# Mutating a minibinder against a putative hydrogenase maturation protease

The target was a putative bacterial hydrogenase maturation protease, possibly just one domain of it: MARPARIICVGNRLVPGDDLGPRVHDLLAGSALPVGVELVDGGLRGLDLLRAVEGAARAVFVDCVEGFAPPGEVVTLARGEVADLADGAWGHDAGLPYLFAMLPLACDGEMPEVTLIGAGHPAEVEAVAARALKEALRP

The starting design was a 93-residue minibinder: MKLKVEFFPYKKNNKSSLSDPKKEKALRYAYVFYVVRKAELQAEFDRLTKQGLSKEEIEEKLKPLAEQYQKELEELEEEFNSGYQFVFKFEID

Co-folded model of the target and the binder:
Amino acid sequence: MARPARIICVGNRLVPGDDLGPRVHDLLAGSALPVGVELVDGGLRGLDLLRAVEGAARAVFVDCVEGFAPPGEVVTLARGEVADLADGAWGHDAGLPYLFAMLPLACDGEMPEVTLIGAGHPAEVEAVAARALKEALRP
Amino acid sequence: MKLKVEFFPYKKNNKSSLSDPKKEKALRYAYVFYVVRKAELQAEFDRLTKQGLSKEEIEEKLKPLAEQYQKELEELEEEFNSGYQFVFKFEID
């Protein structure tokens, strides 16, 4: 069976302005996902997160990028673009740029394509979810 | 006031005579985890400092985070059966 594309929603449910990922997760969890797409609650501990990336054909992260993207704007960033922001103003998920930089160390063999669907706060949850699905299904 | 975060991969026994892919992968995962969690703890420290909290108040708020990160490292040790004892700790000067 081919490895799935995974949408990995990160953030903190308890922090206003850092709950975009959890809200997108809940929206998608309440809907029928396309075949070959898996949804991952990125509130998982580090081991499970690294496994989720390594086991994917493509990993699409969803996160709020307050301070980087204007309010309401949805951006798509490649792994390297996110990694280059390690010292920048990266909202509440300060670890994500470092994770993206370090993923090649964690993965055996060929690393999946990793992208971030980010949005400025406040964000339209439905628009972000749609963009994440589009990215997960990209040929 | 500054935050110091440290990571130690202590070995529980003498060096193995055989290379163990699980041991090597456990170390790689633990190091990635450490780099990520260090950045997160630093960001929280910076946020709390901007709020004007005292050293003791910040320590109290960071301690449960560090304990959670330590538990995650312990799960790595168990899952990989690696022979390491991974330690994550912090200090505020």

The site on the target was a largely hydrophobic patch, with Leu47, Leu50, Tyr98, Leu99, Met102, Leu105 and Ala106 presented by helices, and charged Arg51, Glu54 and Asp108 nearby. The binder laid its first helix across the patch, while its second helix met the target around Leu47 and Arg51.

Every structure and binding effect described here was a computational prediction, not a measurement. A script chose the mutations, all in the binder, and each mutant was built from and compared with the running best, initially the starting design.

## The two helices and their polar edges

The first mutant combined tyrosine 29 to phenylalanine, valine 35 to isoleucine, glutamate 72 to aspartate and glutamate 79 to aspartate. Predicted affinity fell far below the running best. Binder Tyr29 had rested against target Leu47, Leu50 and Ala106 and hydrogen-bonded to Glu54, using a hydroxyl that phenylalanine lacks. Binder Glu79 had formed a salt bridge with target Arg51, which a shorter aspartate might struggle to reach. The mutant could not be placed reliably, so no single mutation could be blamed.

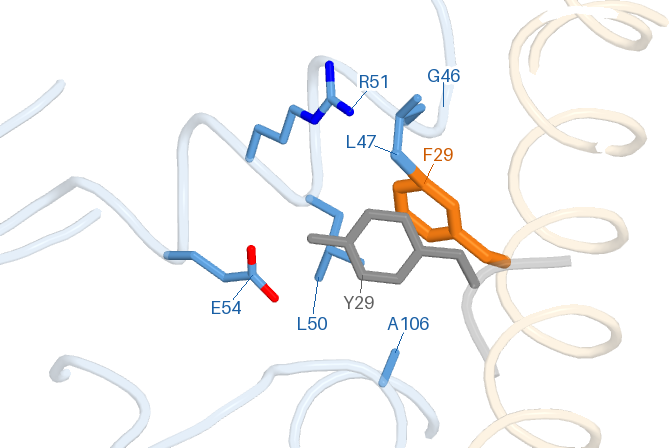
Tyrosine 29 to phenylalanine near target Leu47, Leu50, Glu54 and Ala106, with the old side chain gray, the new one orange and target residues blue. Only one of the repeated predictions is pictured each time, with dashes for its possible hydrogen bonds; the discussion ignores those that don't recur across predictions.

According to the prediction, arginine 28 to glutamine, alanine 43 to glycine, glutamate 75 to aspartate and leucine 76 to glutamine together made the binder much worse at holding the target. Binder Arg28 had paired with target Asp108, and Leu76 had leaned on target Leu47. Glutamines would remove the charge from one and the hydrophobic surface from the other, though no dependable complex emerged to show this.

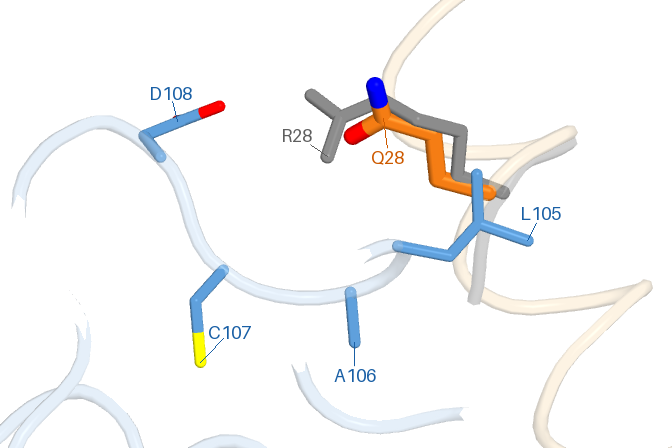
Arginine 28 to glutamine, overlaid on the earlier pose beside target Leu105 and Asp108.

Once glutamate 72 was changed to leucine, the modelled interaction was severely undermined. Binder Glu72, on the second helix, had only grazed target Arg45 and Gly46, yet the mutant had no well-defined position on the target. An acid may suit the neighborhood of an arginine, but such faint contacts did not explain so large a loss.

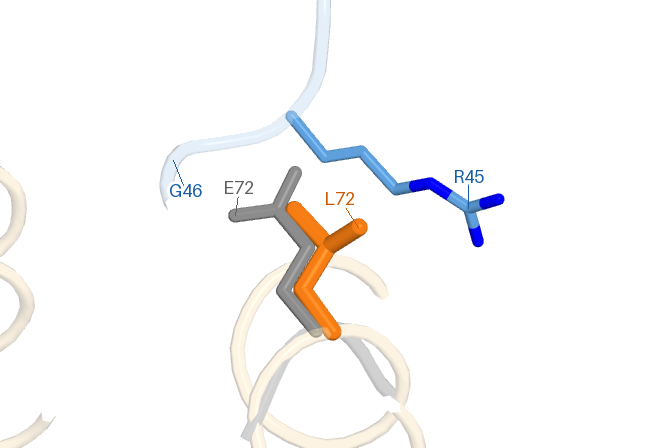
Glutamate 72 to leucine, overlaid on the earlier pose near target Arg45 and Gly46.

With phenylalanine 33 to serine, glutamate 40 to phenylalanine, glutamate 72 to glycine and glutamate 79 to glutamine, expected affinity dropped sharply. Binder Phe33 had covered target Gly46, and Glu40 had lain against target Gly95, close to the like-charged Asp93. Any relief from removing that repulsion came alongside a much smaller residue at 33 and no charge at 79 to pair with target Arg51. The placement was too uncertain to separate these effects.

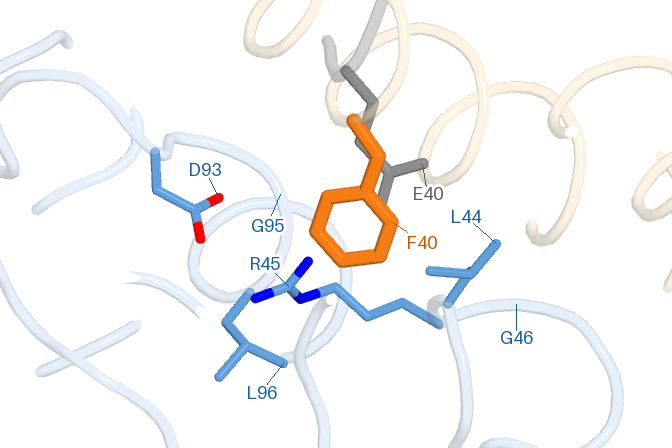
Glutamate 40 to phenylalanine near target Arg45, Asp93 and Gly95.

Lysine 25 to isoleucine was predicted to leave the binder far less able to hold the target. Binder Lys25, on the first helix, had formed salt bridges with both target Glu54 and Asp108. Isoleucine offers those acids no charge, which probably explained why no convincing complex was found.

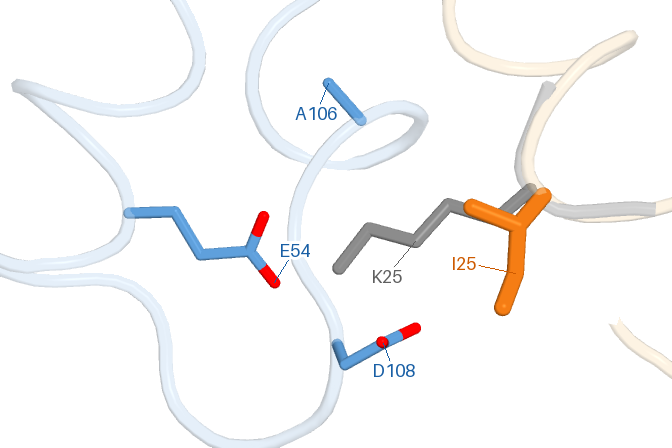
Lysine 25 to isoleucine, overlaid on the earlier pose near target Glu54 and Asp108.

After arginine 28 to alanine, the computed interaction was greatly weakened. Binder Arg28 had lain along target Leu105, hydrogen-bonded to its backbone and paired with Asp108. A methyl group can do little of this, and the mutant's position became uncertain. Like the earlier glutamine mutant, it suggested a need for a long, positive side chain.

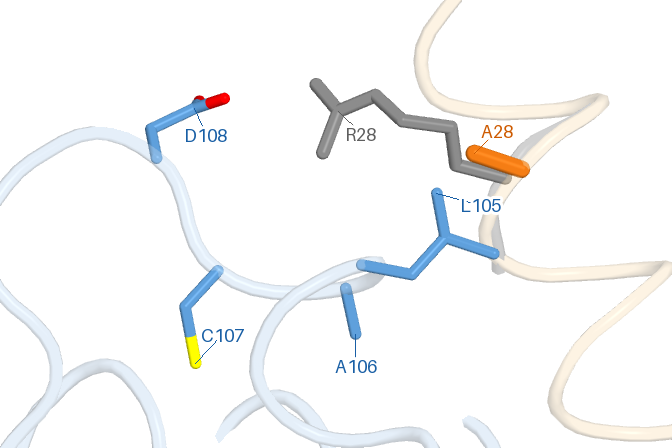
Arginine 28 to alanine, overlaid on the earlier pose beside target Leu105 and Asp108.

## The hydrophobic face and its border

For tyrosine 31 to glycine, alanine 39 to leucine, glutamine 68 to arginine and glutamate 79 to arginine, predicted affinity was greatly diminished. Binder Tyr31 had contacted target Met102, and Ala39 had sat against target Tyr98. Glycine would strip away the first contact and leucine might crowd the second, while Arg79 would face a like charge in target Arg51. Without a trustworthy arrangement, all of these remained possible causes.

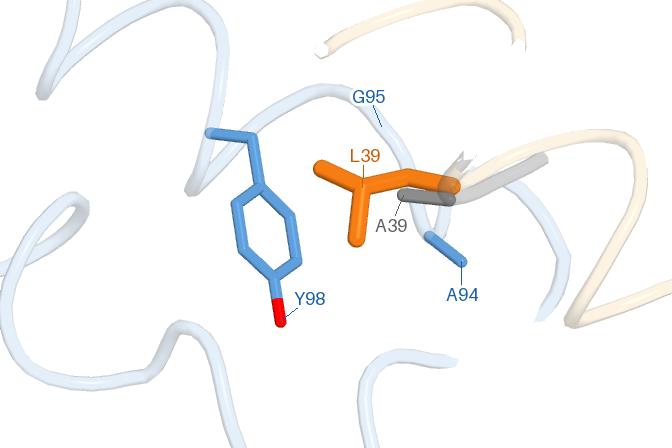
Alanine 39 to leucine, overlaid on the earlier pose near target Ala94, Gly95 and Tyr98.

Lysine 25 to histidine also made the modelled hold on the target much poorer, with no reliable placement. Histidine is polar, but shorter than lysine and mostly uncharged at neutral pH. Taken with the isoleucine result, this implied that target Glu54 and Asp108 favored a positive charge with enough reach.

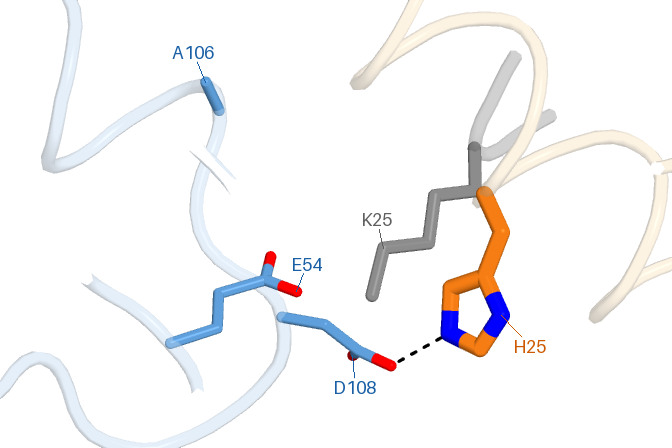
Lysine 25 to histidine near target Glu54, Ala106 and Asp108.

Once valine 32 to aspartate, valine 36 to alanine, alanine 39 to leucine and phenylalanine 80 to tryptophan were made, the predicted interaction was badly undermined. Binder Val32 had nestled among target Leu50, Met102, Leu105 and Ala106, and Val36 against target Gly95 and Leu99. Burying an acid among hydrophobic residues is usually costly, making Asp32 a reasonable suspect, but it was not tested alone and the complex was poorly defined.

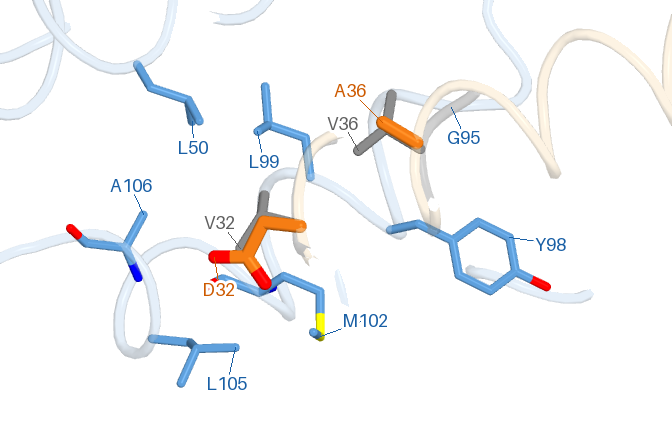
Valine 32 to aspartate and valine 36 to alanine, overlaid on the earlier pose near target Leu50, Leu99 and Met102.

Leucine 76 to histidine brought a steep decline in computed affinity. The contact between binder Leu76 and target Leu47 had joined two greasy side chains. A flat, polar ring was presumably a poorer partner, although the mutant could not be positioned well enough to tell.

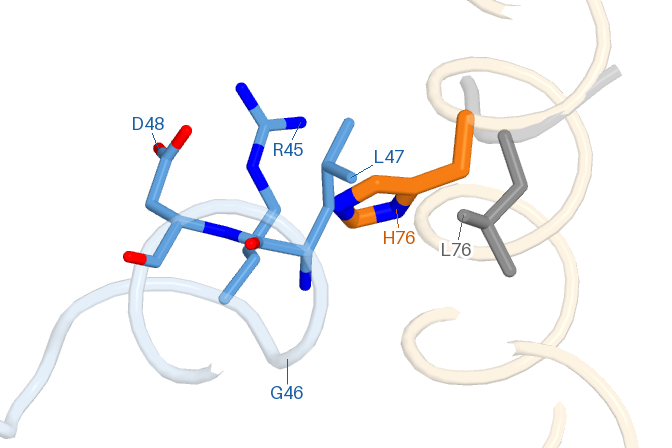
Leucine 76 to histidine near target Gly46, Leu47 and Asp48.

The combination of arginine 28 to alanine, tyrosine 29 to histidine, phenylalanine 33 to leucine and glutamate 40 to aspartate was predicted to hold the target far less well. Histidine would offer target Leu47 and Leu50 less hydrophobic surface than binder Tyr29 had. However, Ala28 alone had already cost the binder its defined placement, so the same result here said little about the other mutations.

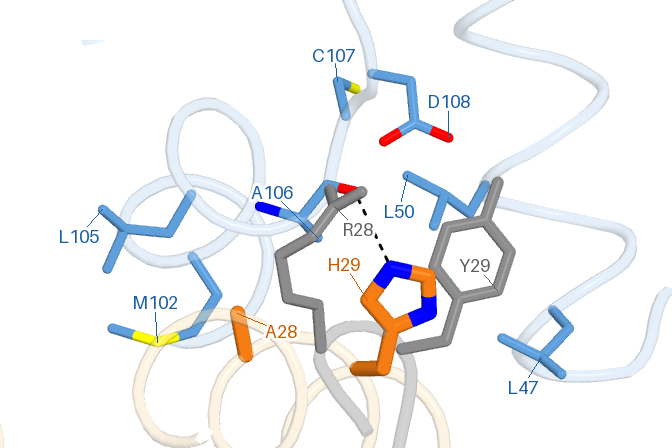
Tyrosine 29 to histidine and arginine 28 to alanine near target Leu47, Leu50, Leu105 and Asp108.

With valine 32 to methionine, arginine 37 to asparagine, alanine 39 to glycine and leucine 76 to isoleucine, the modelled interaction was much weaker. This mutant did have a readable interface. Binder Met32 kept target Met102 and Ala106 but lost Leu50 and Leu105, Gly39 only brushed target Tyr98, and Ile76 still met target Leu47.

Binder Asn37 and Glu72 gained polar contacts with target Arg45, and Tyr29 hydrogen-bonded to the backbone of target Ala106. Meanwhile, binder Lys25 lost its salt bridge to target Glu54, and Arg28 no longer lay along target Leu105. The new bonds apparently could not offset a poorer fit along the first helix.

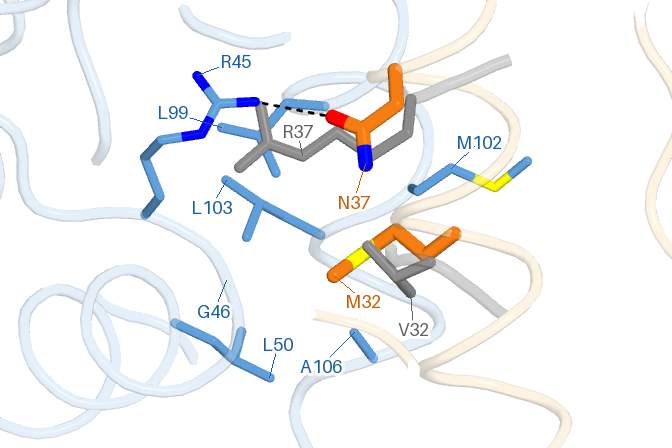
Valine 32 to methionine and arginine 37 to asparagine near target Arg45, Leu50, Met102 and Ala106.

Valine 36 to isoleucine lowered expected affinity drastically. Binder Val36 had fitted against target Gly95 and Leu99, and a single extra carbon left no credible complex. Glycine lets a neighboring helix approach closely, so there may have been no room to spare.

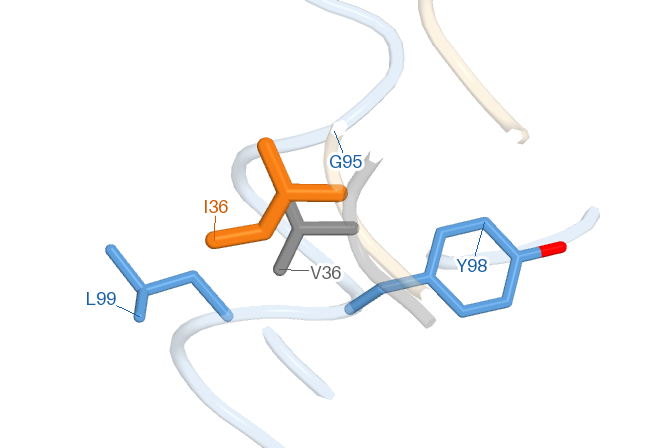
Valine 36 to isoleucine near target Gly95, Tyr98 and Leu99.

## The strand behind the interface

According to the prediction, phenylalanine 7 to leucine made the binder much worse at holding the target. Neither side chain, on the binder's first strand, touched the target consistently, so contacts did not explain the loss. An effect on the binder's own fold was one possibility.

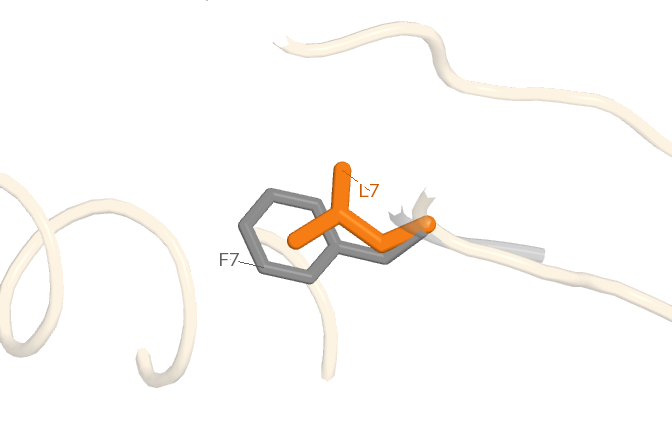
Phenylalanine 7 to leucine, with no target residue close enough to be drawn.

## Along the first helix

When valine 32 to methionine was made alone, the computed interaction was heavily undermined and the placement became unreliable. Compact binder Val32 had met target Leu50, Met102, Leu105 and Ala106 at once. With the earlier aspartate and methionine mutants, this suggested that the pocket selected for size as well as hydrophobicity.

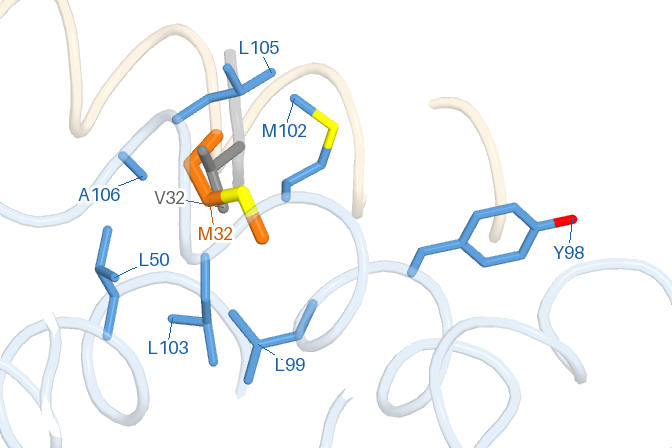
Valine 32 to methionine near target Leu50, Met102, Leu105 and Ala106.

With tyrosine 29 to tryptophan, predicted affinity improved over the running best. Binder Trp29 kept the contacts with target Leu47, Leu50 and Ala106 and also reached Arg51. It exchanged the hydrogen bond to target Glu54 for one to the backbone of Ala106. The indole probably suited this spot by combining a broad surface with a hydrogen-bond donor, whereas phenylalanine lacks the donor and histidine the breadth. This mutant became the running best.

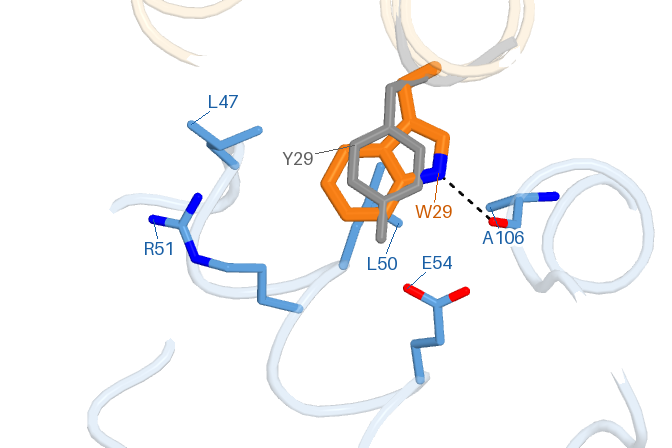
Tyrosine 29 to tryptophan near target Leu47, Leu50, Arg51 and Ala106.

Leucine 18 to valine, phenylalanine 33 to methionine, proline 64 to glutamate and glutamine 70 to asparagine together were predicted to make the binder better at holding the target. Only position 33 made regular contact. In the running best, binder Phe33 had touched target Gly46, Leu47 and Leu50, while Met33 kept just Gly46 and Leu50. Flexible methionine may have fitted more easily near Trp29, but the contacts did not account for the gain, and no mutation was isolated. All four were carried forward.

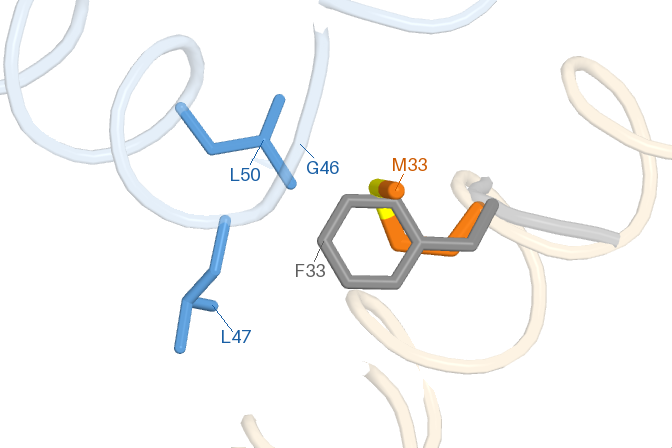
Phenylalanine 33 to methionine near target Gly46, Leu47 and Leu50.

Once lysine 25 to glutamate, tyrosine 31 to arginine, arginine 37 to glutamate and glutamate 40 to isoleucine were made, the modelled interaction was far weaker than in the running best. No reliable complex was found. Binder Glu25 would put an acid beside target Glu54 and Asp108, a likely penalty given the other results there, though replacing the ring against target Met102 with Arg31 could also have contributed.

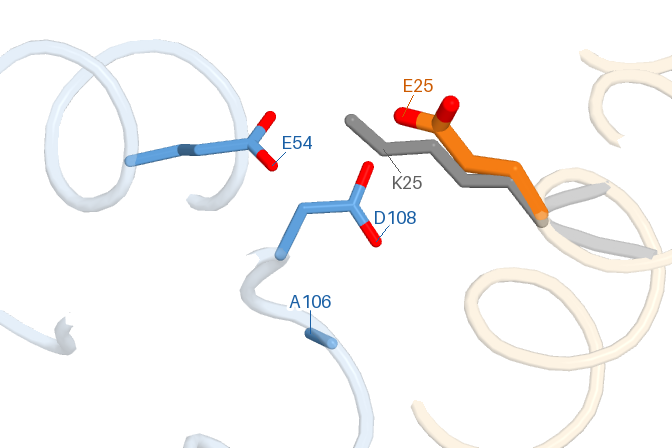
Lysine 25 to glutamate, overlaid on the earlier pose near target Glu54 and Asp108.

Glutamate 40 to arginine left predicted affinity lower than in the running best. Binder Arg40 kept the contact with target Gly95 and added a salt bridge to Asp93, so the contacts alone did not explain the decline. Such a bridge may simply not repay the cost of ordering and partly desolvating a long side chain.

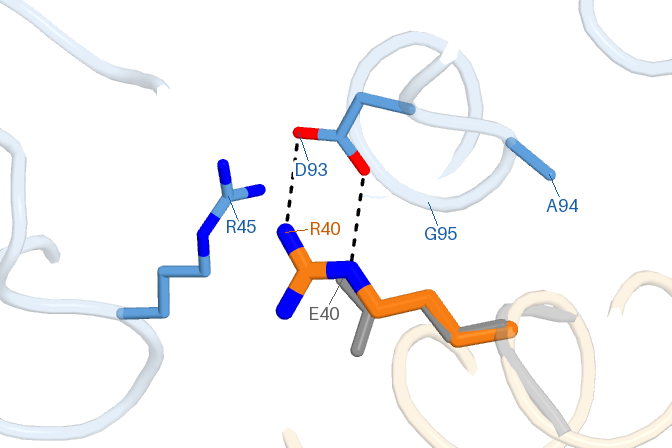
Glutamate 40 to arginine near target Arg45, Asp93 and Gly95.

## What this target wants

The best design carried tyrosine 29 to tryptophan, leucine 18 to valine, phenylalanine 33 to methionine, proline 64 to glutamate and glutamine 70 to asparagine. It had a confidently modelled interface and was predicted to bind far better than the starting design: MKLKVEFFPYKKNNKSSVSDPKKEKALRWAYVMYVVRKAELQAEFDRLTKQGLSKEEIEEKLKELAEQYNKELEELEEEFNSGYQFVFKFEID

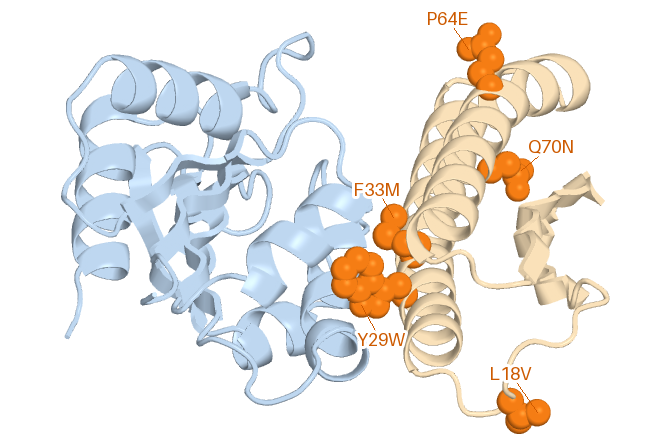
The final complex, with the target pale blue, the binder pale orange and side chains that differ from the start as orange spheres.

The predictions favored a binder helix with a closely fitted hydrophobic face. That meant compact Val32 against target Leu50, Met102 and Leu105, and Val36 against target Gly95, Tyr98 and Leu99. Position 29 did best with a large aromatic hydrogen-bond donor, tryptophan, spanning target Leu47, Leu50, Arg51 and Ala106. Binder Tyr31, Met33, Val35 and Ala39 completed the face, although none was tested alone.

At the border, they favored long, positive side chains: binder Lys25 for target Glu54 and Asp108, and Arg28 for target Asp108 and the Leu105 backbone. Binder Glu79 paired with target Arg51, but was only ever changed in combination.

The predictions argued against removing the charge at 25 or 28, enlarging 32 or 36, putting histidine at 76, or placing arginine at 40 just to gain a salt bridge. They also favored keeping binder Phe7 and Glu72, despite how little either touched the target.